Biochemist: The target is a secreted protein from Gammaproteobacteria, possibly just one domain of it. What is the site like?

Structural biologist: It spans strands, loops and a short helical stretch, with many acidic side chains among aromatic and aliphatic ones. Every structure and outcome here is a prediction, with no measured affinity behind it.

Biochemist: The target sequence is: MHKLFLLKSIAILLVFSPQSYAHFPLMNCYYEEANVTCQAGYSDGSSAIDYVVKMYDYEDNLIAKATTDKASKATFSHPNQDFYLIFDAGHESPVEVDIVEIKKR

The starting binder, a nanobody, is: EVQVVESGGGLVQPGGSLRLSCAASGFTLGSYDIRMGWYRQAPGNQHERVAIITIKGYTHYPDSVKGRFTISRDNAKNTGYLQMNSLKSEDTAVYYCATLRITGEDPLPKYWGQGTQVTVSS

Backbone model:
Amino acid sequence: MHKLFLLKSIAILLVFSPQSYAHFPLMNCYYEEANVTCQAGYSDGSSAIDYVVKMYDYEDNLIAKATTDKASKATFSHPNQDFYLIFDAGHESPVEVDIVEIKKR
Amino acid sequence: EVQVVESGGGLVQPGGSLRLSCAASGFTLGSYDIRMGWYRQAPGNQHERVAIITIKGYTHYPDSVKGRFTISRDNAKNTGYLQMNSLKSEDTAVYYCATLRITGEDPLPKYWGQGTQVTVSS
């Protein structure tokens, strides 16, 4: 179905379907005062509201969770250990943010 | 079946080097949701992480091995590696390769090999 448009695609889309239809989750995390803030979203600019973002240590233990707000932000207190974050929107590839990617805003 | 198999362990003198291999089958190490790591366990101790490589290729090491050990992977061979240099008697342990799936599950799914013995002795 995705690759070929025998009935509807021939009438409307005479070219092969472009991959610009891709809609995948993204997340950027940064340090803000005493916090780690993660802004989640999608490649098409749409919001990721009310999703759980999970924080793990590098022994892969869950150490915190936070839910994205109406600005698509999840906020954590800065832990006293190294950590990484996961945003899993459920239907797409999960997003991993490694500690080395996290910069001061 | 999802499987990882370690090899390359052995007996080596202090100051020596070894390269461990982690051959994966039933899945692809280069997948967007797979990270891998090396862990070790000496008799009477808990297991200890010695290296992780993330899905994006970032690497992490504890201070005990930083600068001496290097994790890598060769996606064309579906194989991970641990290069161990400047080995010390304290590095004596069984070394395990493990893969971790980055999902929304808790706990995250982790798959272990059976281990390869490394012995550093005079």

Numbering runs sequentially along each chain, without an antibody scheme. True or false: the nanobody mutant with p.Lys56His and p.His60Lys is predicted to bind less tightly than the start, our incumbent.

Structural biologist: In CDR2, Lys56 bonds to target Glu96's backbone and pairs with target Glu101, while His60 meets target Tyr58 and Asp98. True, predicted binding is far weaker. His56 loses the salt bridge, and Lys60 trades target Asp98 for Asp82. Either change could be responsible.

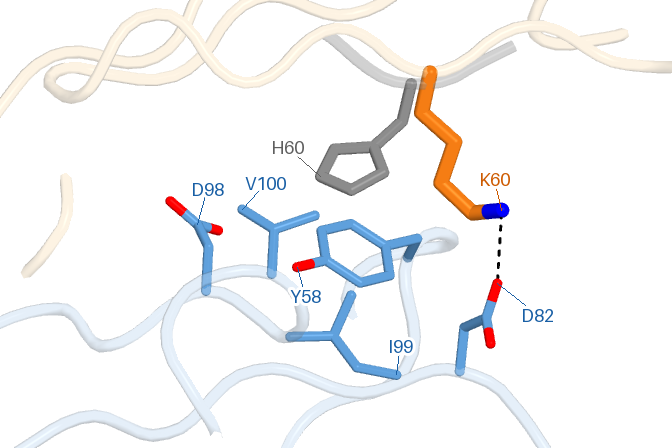
The p.His60Lys mutation, with the old side chain gray, the new one orange, and target residues including Tyr58, Asp82 and Asp98 blue. Here and below, any dashes link polar atoms that lie close in one sampled model; the description keeps to bonds found in a majority of the models.

Biochemist: How does predicted affinity change with p.Arg35Ala and p.Lys110Arg?

Structural biologist: CDR1's Arg35 forms salt bridges with target Asp60 and Glu96, and CDR3's Lys110 also pairs with that aspartate. Predicted affinity falls sharply. No reliable pose emerges, so the new contacts are unknown. Removing a positive charge from this acidic patch is a plausible cause.

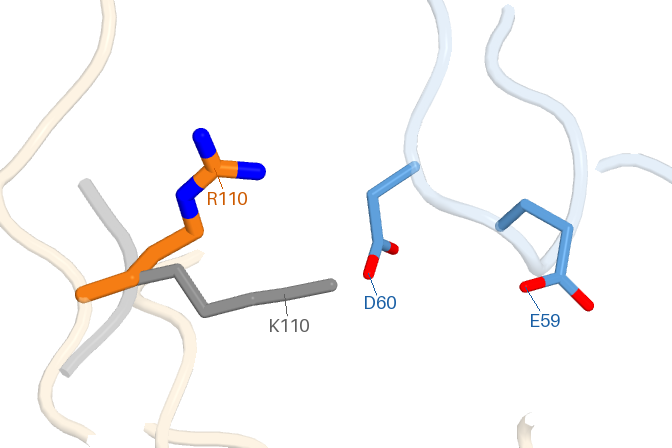
The p.Lys110Arg mutation near target Glu59 and Asp60, with the mutant superimposed on the earlier pose.

Biochemist: Would you keep or drop p.Ile55Thr with p.Leu100Thr?

Structural biologist: CDR2's Ile55 rests against target Glu96, and CDR3's Leu100 against target Asp60. Keep them; predicted binding improves, making this the incumbent. Each threonine preserves its contact and adds hydrogen bonding. Hydroxyls may suit those carboxylates, though smaller size could also help, and neither mutation can be credited alone.

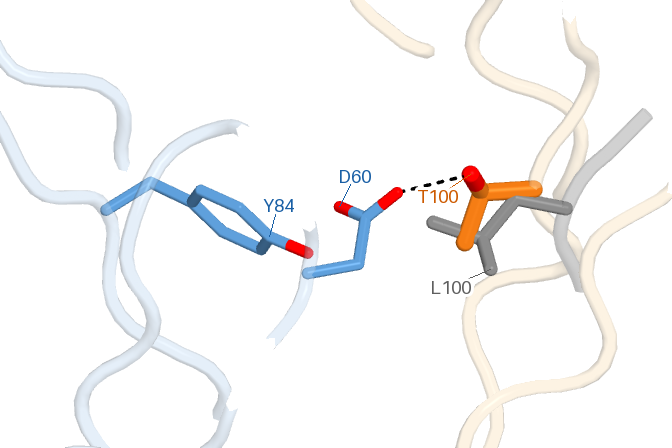
The p.Leu100Thr mutation beside target Asp60 and Tyr84.

Biochemist: True or false: p.Ile52Leu with p.Glu105Asp weakens modelled binding.

Structural biologist: CDR2's Ile52 lies against target Tyr58, while CDR3's Glu105 only grazes target Tyr56. True, and the predicted loss is large. Leu52 retains its contact and Asp105's backbone bonds to target Tyr56, but framework Tyr39 and Arg49 lose their links to target Tyr58 and Asp82, respectively. Those indirect losses may matter.

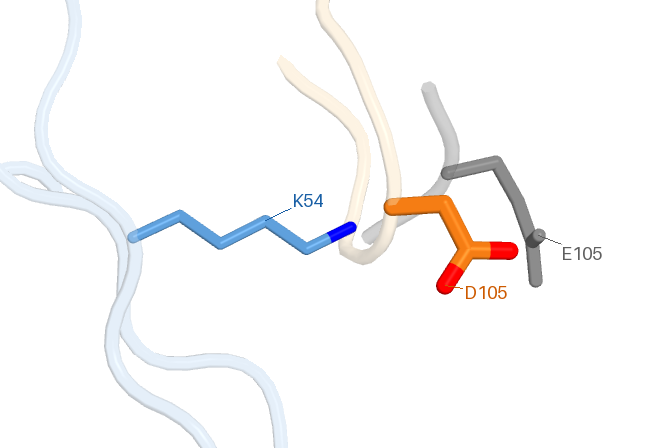
The p.Glu105Asp mutation with target Lys54.

Biochemist: Describe the effect of p.Thr100Ser.

Structural biologist: The binder's Thr100 both presses against target Asp60 and hydrogen-bonds to it. Predicted affinity falls. Serine keeps the bond but loses the packing, and binder Asp106 loses its polar links too. Threonine's methyl group probably helps seat the loop.

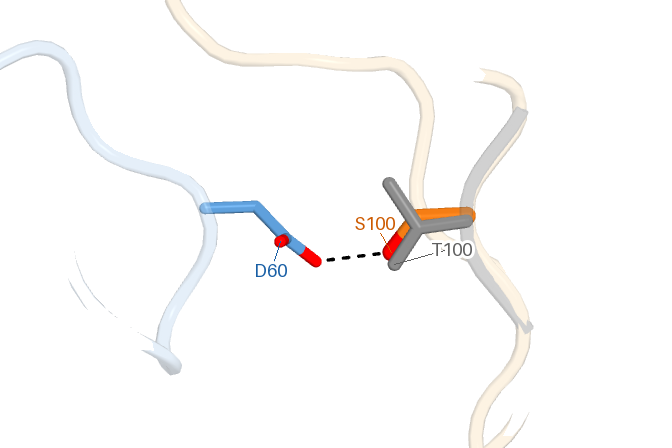
The p.Thr100Ser mutation beside target Asp60, with the old binder superimposed on the new pose.

Biochemist: Keep or drop p.Lys56Glu with p.Asp106Glu?

Structural biologist: Binder Lys56 pairs with target Glu101; CDR3's Asp106 pairs with target Lys54 and hydrogen-bonds to target Tyr56. Drop them; modelled binding suffers. The pose changes, leaving Glu56 without a stable partner and Glu106 against target Phe24, close to target Glu92. Repulsion between acids likely contributes.

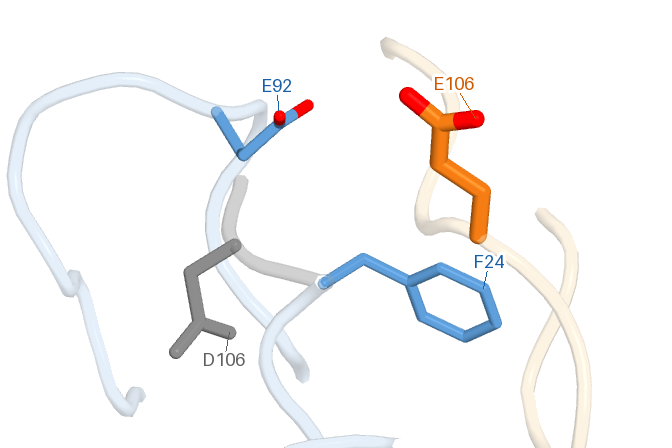
The p.Asp106Glu mutation near target Phe24 and Glu92, with the old binder superimposed on the new pose.

Biochemist: True or false: the p.Leu108Thr mutant is predicted to bind less tightly than the incumbent.

Structural biologist: CDR3's Leu108 nestles against target Tyr56 and Ile86. True, it is predicted to bind less tightly. Threonine leaves both and merely brushes target Asp60, so it seems too short and polar for this hydrophobic patch.

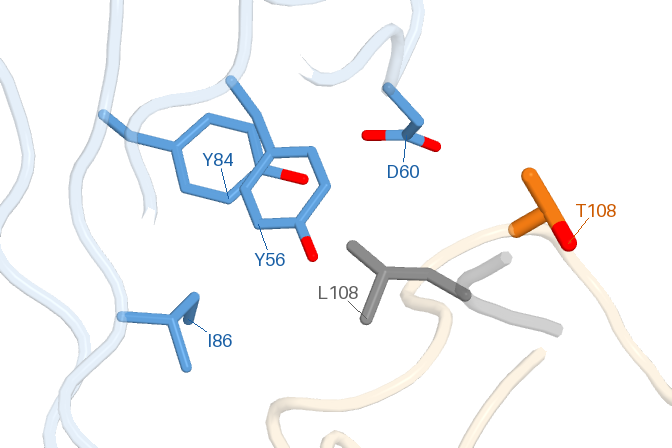
The p.Leu108Thr mutation among target Tyr56, Asp60, Tyr84 and Ile86.

Biochemist: What happens to computed affinity with p.Ile102Met and p.Gly104Asp?

Structural biologist: In CDR3, Ile102 touches target Ile86, and Gly104's backbone bonds to target Lys54. Computed affinity drops steeply. Met102 additionally reaches target Tyr84, but Asp104, despite an added backbone bond, puts its charge beside target Asp88. Binder Asp106 also loses its polar links. The neighbouring negative charges may unsettle the loop, though methionine could share the blame.

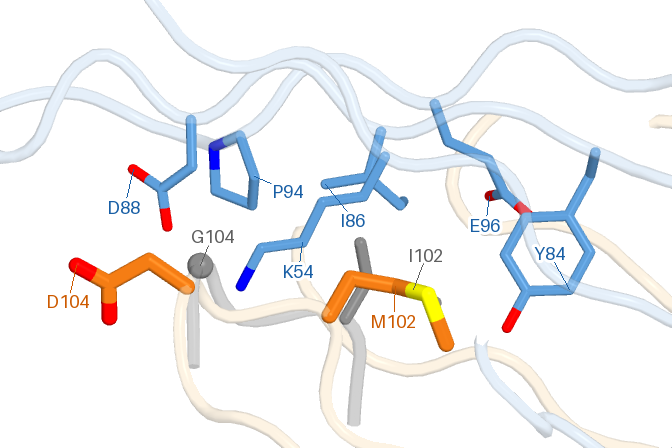
The p.Gly104Asp and p.Ile102Met mutations near target Lys54, Tyr84, Ile86 and Asp88.

Biochemist: Would you keep p.Thr54Arg with p.Thr103Trp?

Structural biologist: CDR2's Thr54 sits against target Asp98, and CDR3's Thr103 skims target Ile86 and Pro94. Drop them; predicted binding suffers badly. Arg54 pairs with target Glu101, and Trp103 spreads across target Asp88, Gly90, His91 and Pro94. Those gains don't explain the result, but binder Gly104 loses its backbone bond, suggesting that bulk displaces the loop.

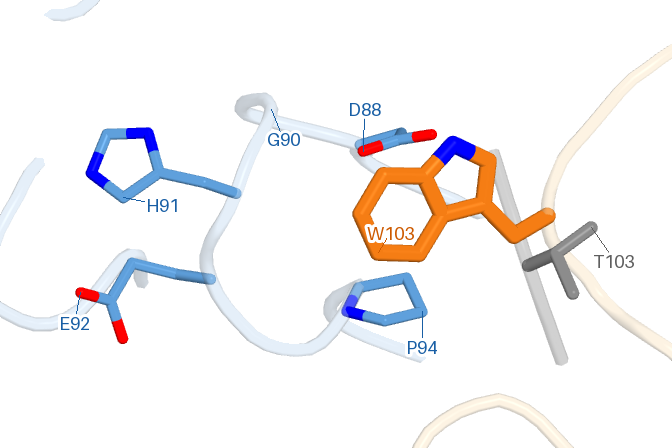
The p.Thr103Trp mutation beside target Asp88, Gly90, His91 and Pro94.

Biochemist: True or false: p.Lys56Asn with p.Gly104Pro is expected to loosen binding.

Structural biologist: Binder Lys56 engages target Glu96 and Glu101, and binder Gly104 bonds to target Lys54. True, modelled binding is much looser. Both positions retain their backbone-mediated bonds, and Pro104 touches target Asp88, but Asn56 cannot form the salt bridge. Lost charge or a stiffened loop could account for it.

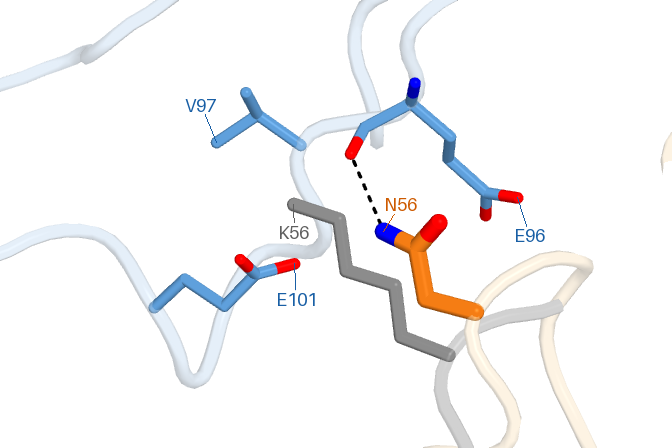
The p.Lys56Asn mutation near target Glu96, Val97 and Glu101.

Biochemist: Describe the change with p.Gly104Leu and p.Leu108Asn.

Structural biologist: Binder Gly104 holds target Lys54 through its backbone, and binder Leu108 covers target Tyr56 and Ile86. Predicted affinity falls a long way. Leu104 gives up that bond and leans on target Asp88 and Gly90, while Asn108 hydrogen-bonds to target Tyr56. These seem poor substitutes for the original loop shape and hydrophobic packing.

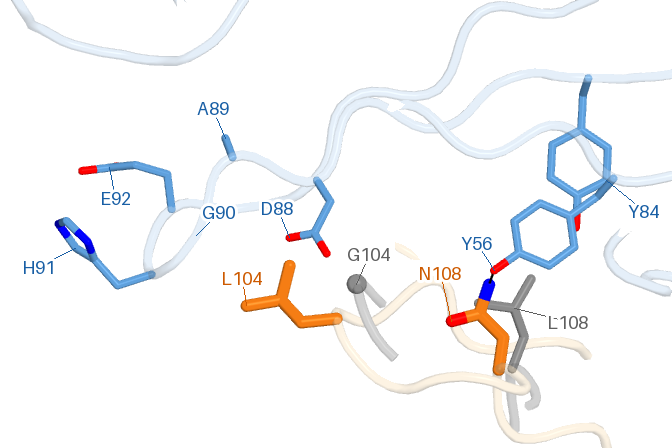
The p.Gly104Leu and p.Leu108Asn mutations near target Tyr56, Tyr84, Asp88 and Gly90.

Biochemist: Keep or drop p.Asp106Ser?

Structural biologist: Binder Asp106 has a salt bridge to target Lys54 and a hydrogen bond to target Tyr56. Drop it; predicted binding is far poorer. Serine scarcely reaches that tyrosine, and binder Gly104, Leu108 and Lys110 all lose contacts as others form nearby. The carboxylate appears to organise CDR3.

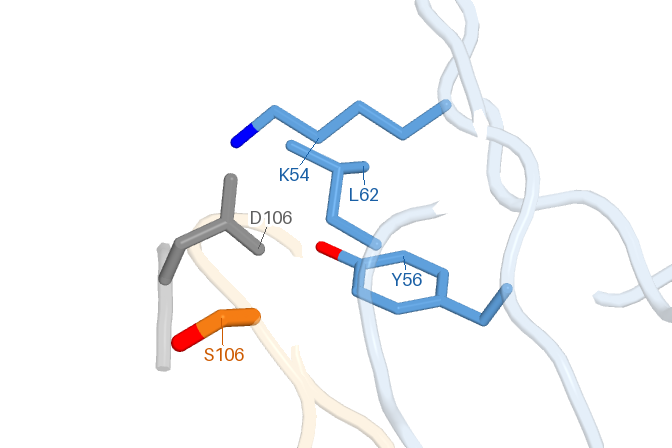
The p.Asp106Ser mutation with target Lys54, Tyr56 and Leu62.

Biochemist: True or false: p.Tyr32Ala with p.Leu108Phe weakens predicted binding.

Structural biologist: CDR1's Tyr32 leans on target Ser93, and binder Leu108 on target Tyr56 and Ile86. True, by a wide predicted margin. Ala32 has no lasting contact, while Phe108 keeps leucine's partners and adds target Tyr84. Binder Lys110 stops packing against target Asp60, so the ring may crowd the loop, but the mutations' effects can't be separated.

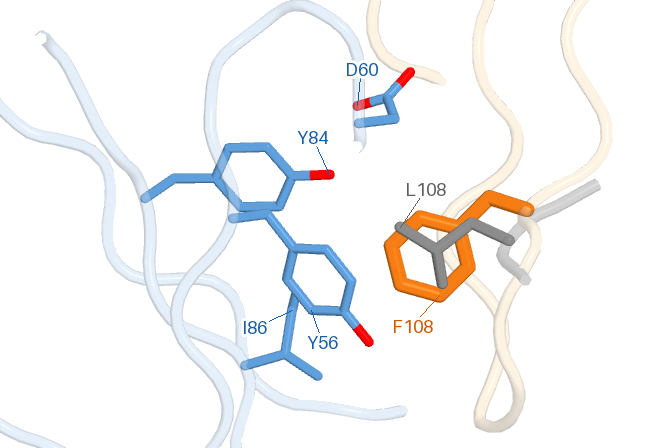
The p.Leu108Phe mutation among target Tyr56, Asp60, Tyr84 and Ile86.

Biochemist: How does modelled affinity respond to p.Tyr32Asp?

Structural biologist: This also removes the binder ring lying against target Ser93. Predicted affinity rises, and this mutant becomes the incumbent. Asp32 makes no persistent contact, although binder His60 regains a hydrogen bond to target Asp98. The ring looks dispensable, but the local contacts don't explain the gain.

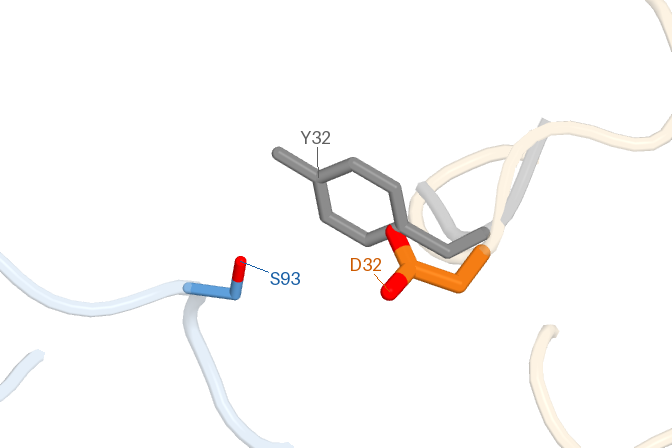
The p.Tyr32Asp mutation near target Ser93.

Biochemist: Would you keep p.Arg35Ser?

Structural biologist: Binder Arg35 now rests on target Tyr84 and pairs with target Glu96 and Asp98. Drop it; computed binding suffers greatly. Serine only brushes target Asp60, and framework contacts fall away too. This single mutation suggests that arginine's reach and charge are central.

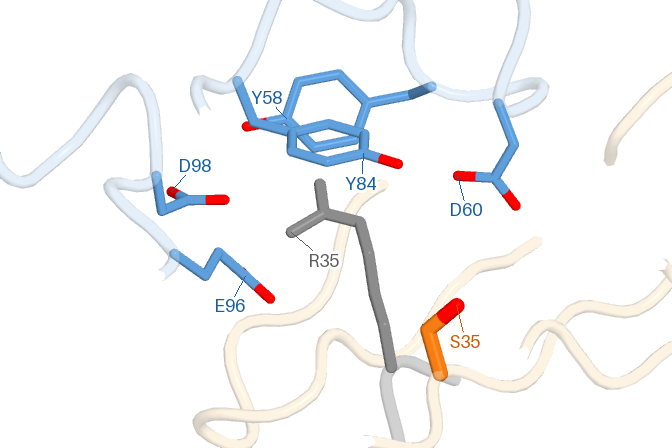
The p.Arg35Ser mutation among target Asp60, Tyr84, Glu96 and Asp98.

Biochemist: True or false: the mutant with p.Thr54Ser and p.Thr100Val is predicted to bind less tightly than the incumbent.

Structural biologist: Binder Thr54 touches target Asp98, and binder Thr100 packs and hydrogen-bonds with target Asp60. False; it is predicted to bind more tightly and becomes the incumbent. Ser54 makes only glancing contact, binder Val100 keeps the packing without the bond, and binder Asp33 gains a hydrogen bond to target Ser93. Given serine's result at 100, a compact branched shape probably matters more there than a hydroxyl, though either mutation could supply the gain.

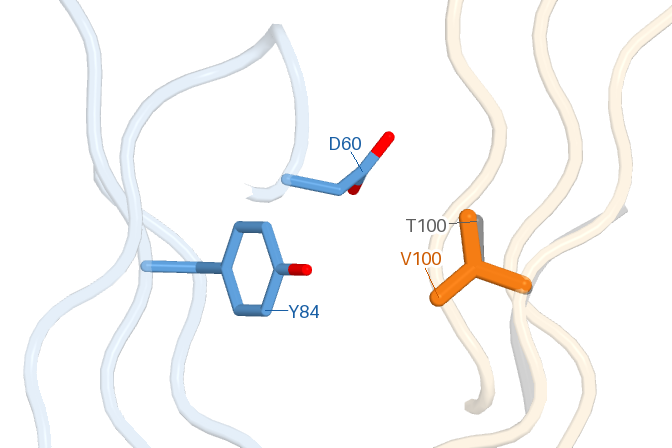
The p.Thr100Val mutation beside target Asp60 and Tyr84.

Biochemist: Describe the effect of p.Val100Tyr.

Structural biologist: Binder Val100 sits against target Asp60. Predicted affinity falls sharply. Tyrosine touches and hydrogen-bonds to that aspartate, but binder Asp33, Tyr39 and His47 lose their hydrogen bonds to the target. The large ring probably pushes neighbouring surfaces apart.

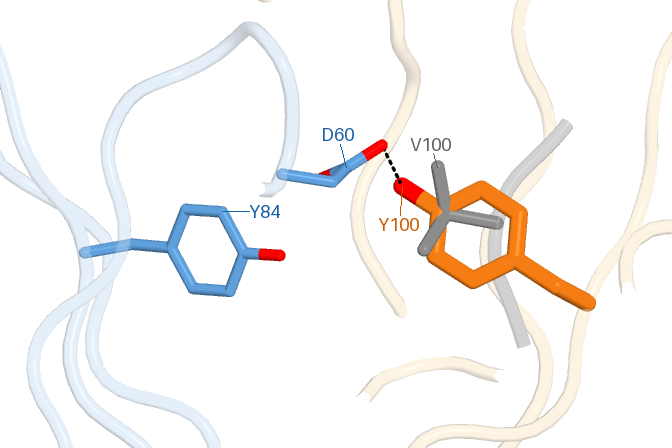
The p.Val100Tyr mutation beside target Asp60 and Tyr84.

Biochemist: Which design ranks highest overall?

Structural biologist: The one carrying p.Tyr32Asp, p.Thr54Ser, p.Ile55Thr and p.Leu100Val relative to the start. It is predicted to bind far better than the start, with a confidently modelled interface.

Its sequence is: EVQVVESGGGLVQPGGSLRLSCAASGFTLGSDDIRMGWYRQAPGNQHERVAIISTKGYTHYPDSVKGRFTISRDNAKNTGYLQMNSLKSEDTAVYYCATVRITGEDPLPKYWGQGTQVTVSS

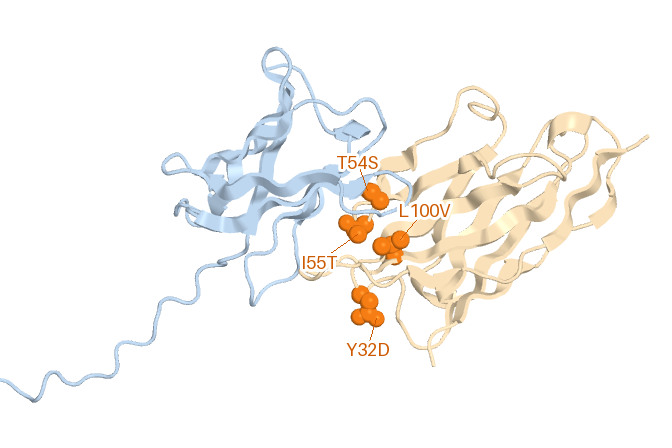
The whole final complex, with the target pale blue, the binder pale orange and side chains that differ from the start as orange spheres.

Biochemist: So what does this target want from a binder?

Structural biologist: The predictions favor long, positive side chains facing its acids: binder Arg35 at target Glu96 and Asp98, binder Lys56 at target Glu101, and binder Lys110 at target Asp60. The case for the arginine is clearest, since the lysines change only alongside other mutations.

They also favor medium aliphatic residues, binder Ile102 and Leu108, over the patch formed by target Tyr56, Tyr84 and Ile86. Binder position 100 suits compact, branched valine or threonine, and threonine at 55 offers hydrogen bonding to target Glu96. In CDR3, glycine at 104 and aspartate at 106 are preferred, perhaps for loop shape, even though Asp106 makes no steady contact in the final model. Framework Tyr39, His47 and Arg49 extend the interface to target Tyr58, Glu59 and Asp82.

The predictions argue against removing those positive charges, placing an acid beside target Asp88, putting a small polar residue at binder 108, or adding bulk at binder 100 and possibly 54, 103 and 104. A new contact seems to be worth little here if it disturbs the fit around it.